The site on this target set a mixed chemical problem: two exposed aromatic residues, W9 and F47, sat among charged and polar ones. Acids (E42, E43, D64, D93, D111), bases (K15, K110) and hydrogen-bonding side chains (N10, N38, H61, N91) all lay close by, so a binder had to cover greasy surface without leaving its polar neighbors unpaired. The target was a HAD family hydrolase from Flavobacteriaceae, possibly one domain of it. The binder was a 78-residue minibinder whose three helices and connecting loops supplied the contacts. All structures were modelled, and the binding effects given here, however plausible, were computed and never measured.

Target sequence: MKTILVDAWNTLITKNGIDTDMVTLLDKYTNPKIIVTNANAEEQQAFGMVNLPYPLYSMNHHPDKTDPYYFESLLKAYDLKPHETIYFEHNSDAVASAASAGIKALWFDKDLRDFKKLKAFLDASLQA

Starting binder, the first incumbent: GKLTDEEEFELALFRFIKKEYRKVLVEEAEEEEKAGKKPPLLPDEDDFREFFDKMMEKLGLDADDYEEVAEKVYNNLI

A model of the two together, with the target as the first chain:
Amino acid sequence: MKTILVDAWNTLITKNGIDTDMVTLLDKYTNPKIIVTNANAEEQQAFGMVNLPYPLYSMNHHPDKTDPYYFESLLKAYDLKPHETIYFEHNSDAVASAASAGIKALWFDKDLRDFKKLKAFLDASLQA
Amino acid sequence: GKLTDEEEFELALFRFIKKEYRKVLVEEAEEEEKAGKKPPLLPDEDDFREFFDKMMEKLGLDADDYEEVAEKVYNNLI
Repeated sequence: MKTILVDAWNTLITKNGIDTDMVTLLDKYTNPKIIVTNANAEEQQAFGMVNLPYPLYSMNHHPDKTDPYYFESLLKAYDLKPHETIYFEHNSDAVASAASAGIKALWFDKDLRDFKKLKAFLDASLQA
Repeated sequence: GKLTDEEEFELALFRFIKKEYRKVLVEEAEEEEKAGKKPPLLPDEDDFREFFDKMMEKLGLDADDYEEVAEKVYNNLI
């Protein structure tokens, strides 16, 4: 069973709060979910990143998600192989970072918020 | 690949702007909490852009020359 990695700011969490349509979609899958962020503990507290629907993982900006070491460390922390995870994220540099660590990743347009494309990606990727 | 002088400057600018804006966001959230208010919602791209433009002016830089830096900072902010 694969684990779903989801980006926090601009993907799952917007200026209007948690995107409840995205949570509704993700909750249709029994797969584990992990929210990934750059935010350190002070930033998480300041921005009210509490009561999130899934566990949160951060390297406290050391490094940011744009460094493949971020994803290598995440995989080790959760005892996961790259092929046991999939990812979606609004920052194309973070998508490329995860891909270089062997993780199948989808670029999610933060403005279009195409949930049909996201659902197709999840269905295709989780069938393996 | 070795970074060119321009690429090194843009990387330094990226790191500086990102660090400075993160400080502003935390300080604003702390002031709201002291006032007994709910934490503010995280700023959208327009709020960041206003900060970016003001910072470029203070540094004596033309913000239009650094649009890609602005985009990268915002996308990698938190």

The first candidate carried N to S at position 76, near the end of the binder's helix 3. N76 made a backbone H-bond to the target's N38, while its side chain H-bonded to N38 and D64 and lay against D64. With this edit, the affinity of the binder for the target was predicted to fall sharply, and the incumbent stayed. The model did not settle on a pose for S76, so its contacts could not be read. Serine is polar but shorter, and probably could not replace both side-chain H-bonds.

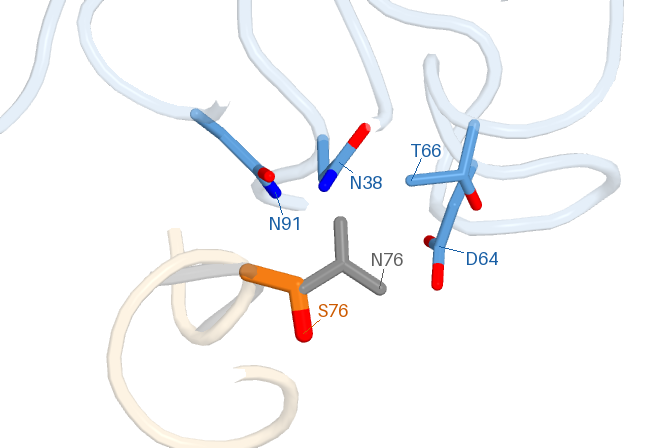
N to S at position 76, with the old side chain in gray, the new one in orange and target residues N38, D64, T66 and N91 in blue. Throughout, dashed lines are the polar contacts of just the one model drawn; the description keeps to bonds found in a majority of the models.

Next came L to W at position 25, on helix 1, where L25 rested against the target's F47. The model suggested that this edit left affinity for the target far lower than before, so L25 was kept. W25 had no reliable placement. Tryptophan is aromatic like F47, but its bulk was probably too much for the space.

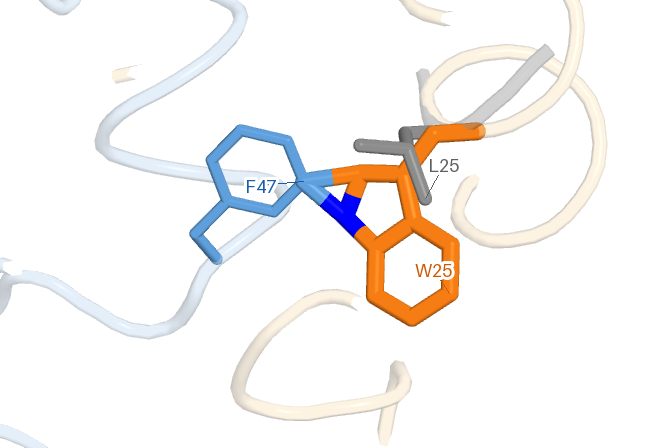
L to W at position 25, beside target residue F47.

Y to F at position 74 followed, on helix 3. Y74 H-bonded to the target's N10 and packed against it. The interaction made by the F74 variant was predicted to lose strength against the incumbent, which was retained. No dependable pose was available for F74, but the edit removes only a hydroxyl, so the likely cost was the H-bond to N10.

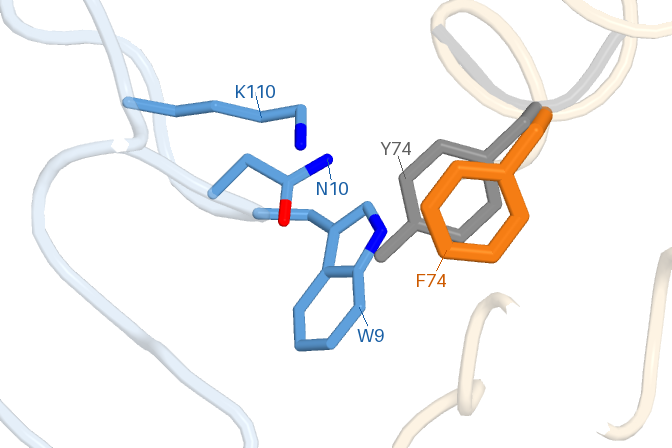
Y to F at position 74, with target residues W9, N10 and K110.

Another candidate returned to position 76 with N to M, again replacing the side chain that H-bonded to N38 and D64. The interaction between the target and the M76 variant was predicted to suffer badly, and N76 remained. The new side chain's position was uncertain. Methionine is similar in length to asparagine or longer, but it is nonpolar and could not be expected to satisfy those polar partners.

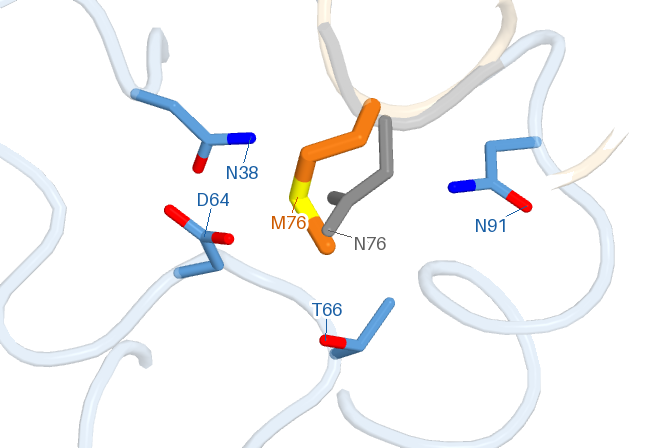
N to M at position 76, laid onto the earlier design's pose, with target residues N38, D64, T66 and N91.

L to A at position 25 then tested a smaller side chain against F47. With this edit, the affinity of the binder for the target was predicted to rise, and A25 entered the incumbent. A25 still touched F47, and the binder's V26 and P43 now reached it too, while L42 gained T14. L41 lost its packing on K15, and D44 its salt bridge there. The smaller side chain may have let its neighbors settle closer to F47.

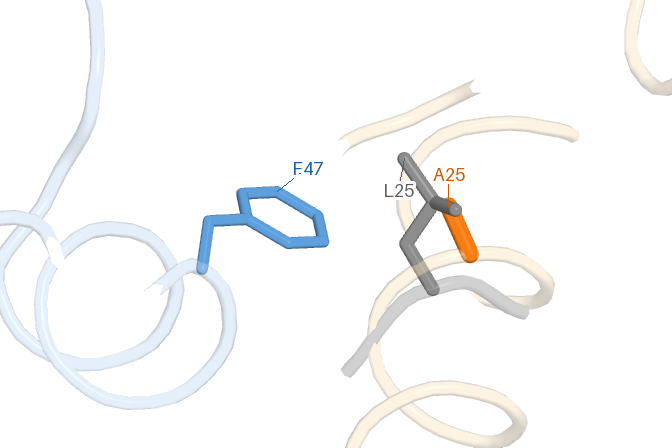
L to A at position 25, beside target residue F47.

I to F at position 78 changed the binder's last residue, in the loop after helix 3. I78 packed on the target's W9, A39, E43 and F47. The model suggested that this edit left affinity for the target higher than before, and F78 was carried forward. It kept all four contacts, and its backbone now H-bonded to T37 and to the backbone of N38. A larger aromatic side chain probably suited W9 and F47 better.

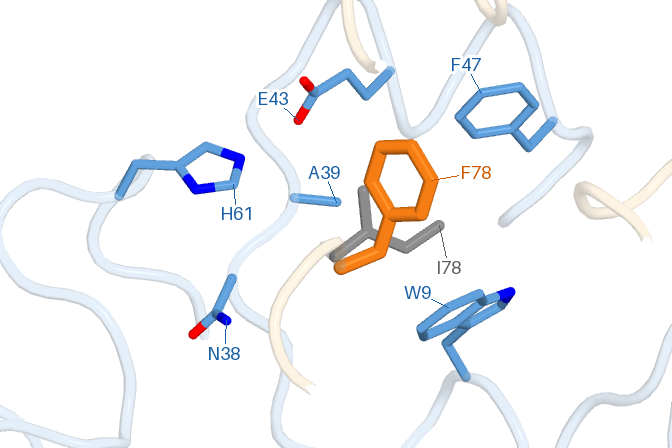
I to F at position 78, with target residues W9, N38, A39, E43, F47 and H61.

One candidate combined R to Y at position 22, L to R at 41, N to Q at 75 and L to F at 77. R22 had a salt bridge with E43 and an H-bond to H61; L41 packed on G17; N75 made backbone H-bonds to H90 and N91; L77 packed on W9. The interaction made by this four-edit variant was predicted to lose much of its strength against the incumbent, which was unchanged. None of the new side chains was placed with confidence. Losing the positive charge opposite E43 may have contributed, but the edits could not be separated.

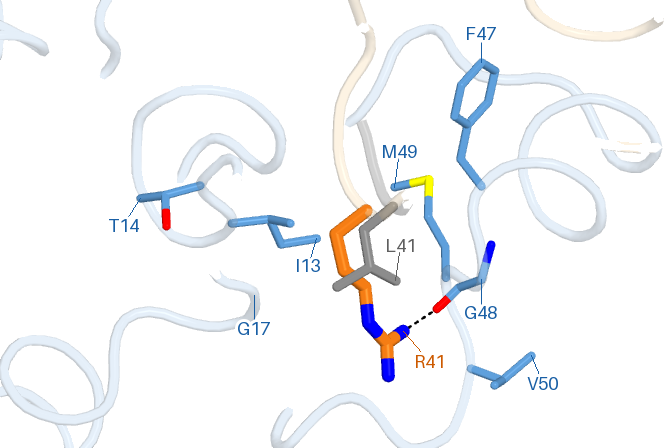
L to R at position 41, with target residues I13, T14, G17, F47, G48, M49 and V50.

Another group joined L to A at position 41, L to V at 42, Y to S at 74 and L to F at 77. L41 touched G17, L42 packed on W9, I13 and F47, Y74 on W9, N10 and K110, and L77 on W9. The interaction between the target and this variant was predicted to suffer badly, so none of the edits was kept. The new contacts were unresolved. Serine offers far less surface than tyrosine, a possible part of the cost.

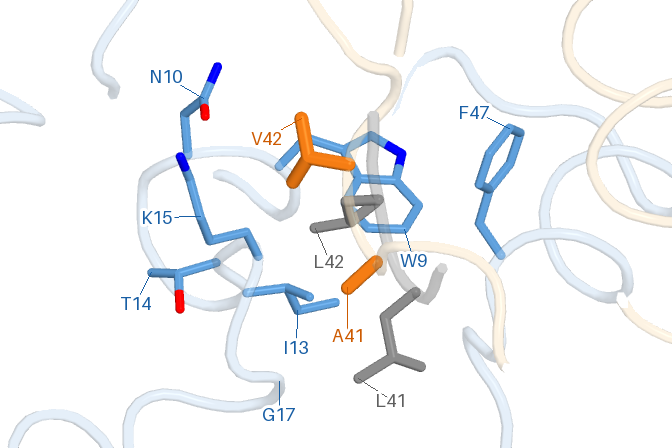
L to V at position 42 and L to A at position 41, with target residues W9, N10, I13, T14, K15, G17 and F47.

E to Q at position 30, P to A at 43, D to V at 44 and E to V at 45 came together. E30 lay near the like-charged E42, P43 packed on F47, D44 paired with K15, and E45 paired with K110 while lying near D111. With these edits, the affinity of the binder for the target was predicted to fall, and the incumbent stood. V45 packed on W9, but A43 had no steady contact, and Q30 and V44 had only marginal ones. Two acids facing lysines had become nonpolar, which probably hurt.

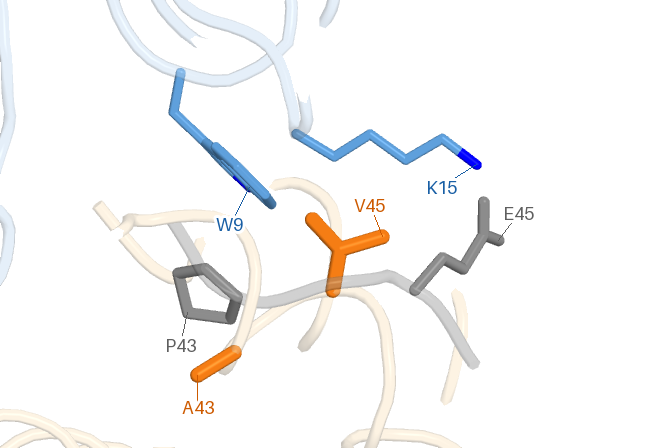
E to V at position 45 and P to A at position 43, with the old binder laid onto the new pose, beside target residues W9 and K15.

L to A at position 41 was then tried alone, in the loop before helix 2, where L41 packed on G17. The model suggested that this edit left affinity for the target about where it was, and L41 stayed. A41 packed on K15 instead. One modest contact had replaced another, which may be why little changed.

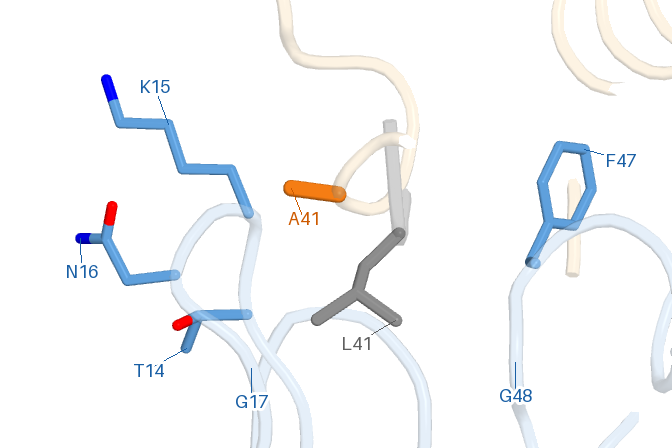
L to A at position 41, with target residues T14, K15, N16, G17, F47 and G48.

The same edit reappeared with V to L at position 26, L to V at 42 and K to R at 72. V26 packed on E42, E43, A46 and F47; L42 on W9, I13 and F47; K72 had a salt bridge with D93. The interaction made by this variant was predicted to gain strength over the incumbent, and all four edits were adopted. V42 now touched W9, N10, I13, T14 and K15, and the backbone of A41 H-bonded to W9 and K15. L26 kept E42, E43 and F47, and R72 kept its salt bridge, as its positive charge would allow. The gain belonged to the group; A41 alone had brought none.

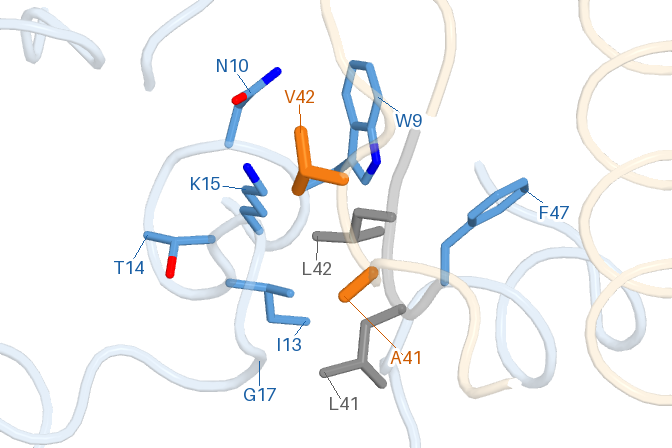
L to V at position 42 and L to A at position 41, with target residues W9, N10, I13, T14, K15, G17 and F47.

K to G at position 18, A to L at 25, V to A at 73 and N to S at 76 formed another candidate. K18 H-bonded to H61 and paired with D64, A25 packed on F47, V73 had no steady contact, and N76 kept its H-bonds to N38 and D64. The interaction between the target and this variant was predicted to suffer badly, and the incumbent held. G18 touched nothing steadily. S76 kept the backbone H-bond to N38 and gained one to N91, but lost D64. Two polar links to D64 had gone, a likely part of the loss.

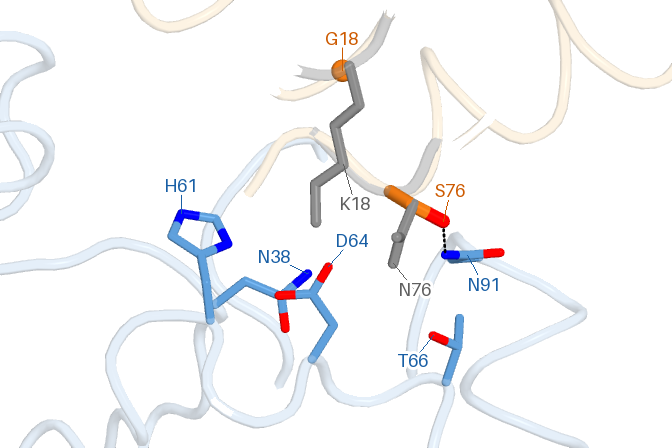
N to S at position 76 and K to G at position 18, with target residues N38, H61, D64, T66 and N91.

A to L at position 25 was also made alone, restoring the starting residue beside F47. With this edit, the affinity of the binder for the target was predicted to fall sharply, so A25 was retained. L25 still packed on F47, but A41 lost its backbone H-bond to K15 and V42 its contact with N10. The larger side chain may have disturbed the fit, though these contacts only partly explained so large a drop.

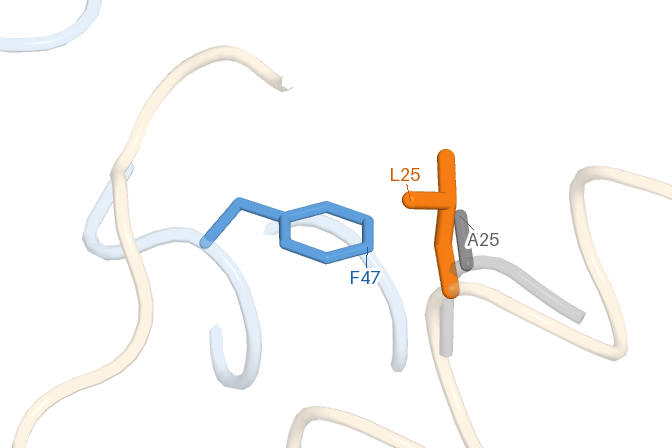
A to L at position 25, beside target residue F47.

E to L at position 32, A to P at 41, N to S at 76 and F to E at 78 were then combined. E32 had no steady contact, A41 made backbone H-bonds to W9 and K15, N76 bonded N38 and D64, and F78 packed on W9, E43 and F47. The model suggested that these edits left affinity for the target far lower than before, and all were dropped. No trustworthy pose emerged. A negative charge at position 78, near E43 and two aromatics, was probably unfavorable, though its share was unknown.

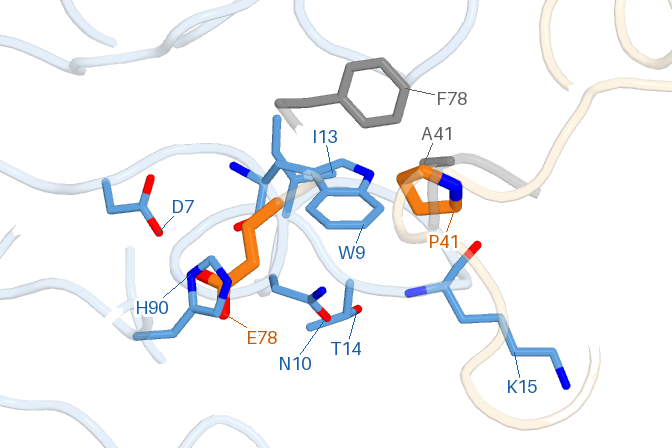
F to E at position 78 and A to P at position 41, laid onto the earlier design's pose, with target residues D7, W9, N10, I13, T14, K15 and H90.

D to E at position 65 altered a helix 3 residue without steady target contact. The interaction made by the E65 variant was predicted to lose strength against the incumbent, which kept D65. E65 touched nothing either, yet the A41 backbone H-bonds and the Y74 H-bond to N10 disappeared. The contacts did not show why a change away from the target had this effect.

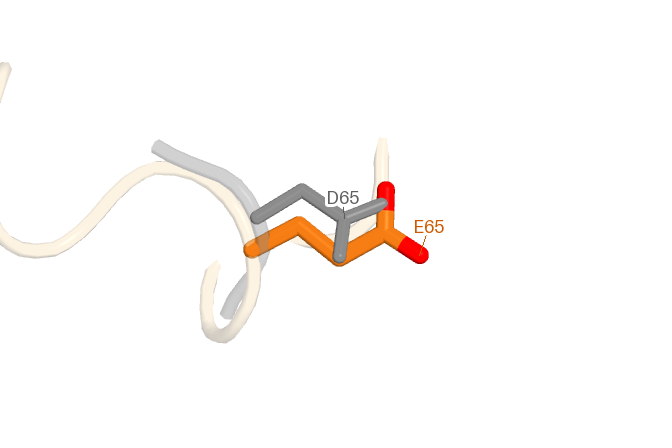
D to E at position 65, with no target residue close enough to be drawn.

R to H at position 22, E to K at 30, A to F at 41 and Y to I at 74 made up another candidate. R22 paired with E43 and H-bonded to H61, E30 sat near E42, A41 made its backbone H-bonds, and Y74 packed on W9 and H-bonded to N10. The interaction between the target and this variant was predicted to suffer badly, leaving the incumbent in place. The replacements had no clear poses. Isoleucine cannot make tyrosine's side-chain H-bond, one plausible cost among four edits.

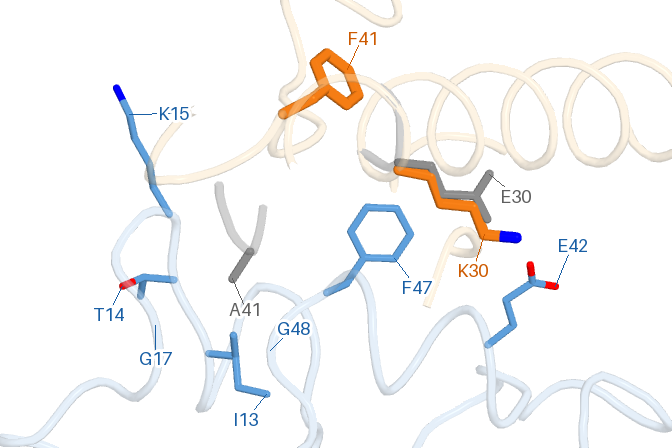
A to F at position 41 and E to K at position 30, laid onto the earlier design's pose, with target residues I13, T14, K15, G17, E42, F47 and G48.

The overall best was therefore the incumbent built from A25, F78 and the group L26, A41, V42 and R72. Its predicted affinity was far better than the starting design's, with a confidently modelled interface.

Best binder: GKLTDEEEFELALFRFIKKEYRKVALEEAEEEEKAGKKPPAVPDEDDFREFFDKMMEKLGLDADDYEEVAERVYNNLF

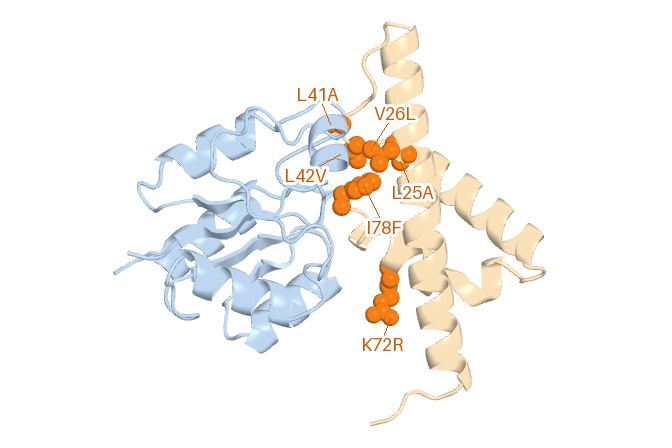
The whole complex, with the target in pale blue, the binder in pale orange and the side chains that differ from the start as orange spheres.

For this target, the predictions favored a close nonpolar fit around W9 and F47, framed by matched polar contacts. Position 25 wanted a small side chain: alanine outdid leucine in both directions, and tryptophan fared badly against leucine. Position 78 favored phenylalanine over isoleucine; glutamate there appeared only in a losing group. Position 76 wanted asparagine, since serine and methionine each failed alone. Position 74 favored tyrosine, whose hydroxyl probably mattered for N10.

Other lessons were less certain. L26, V42 and R72 were supported only as a group with A41, and alanine at 41 was neutral alone. Positive side chains at 18 and 22, facing D64 and E43, and an acid at 45, facing K110, looked worth keeping, but were lost only in combinations. The predictions gave reason to avoid bulk at 25, loss of H-bonding groups at 74 and 76, and the assumption that residues away from the target, such as D65, could be changed freely.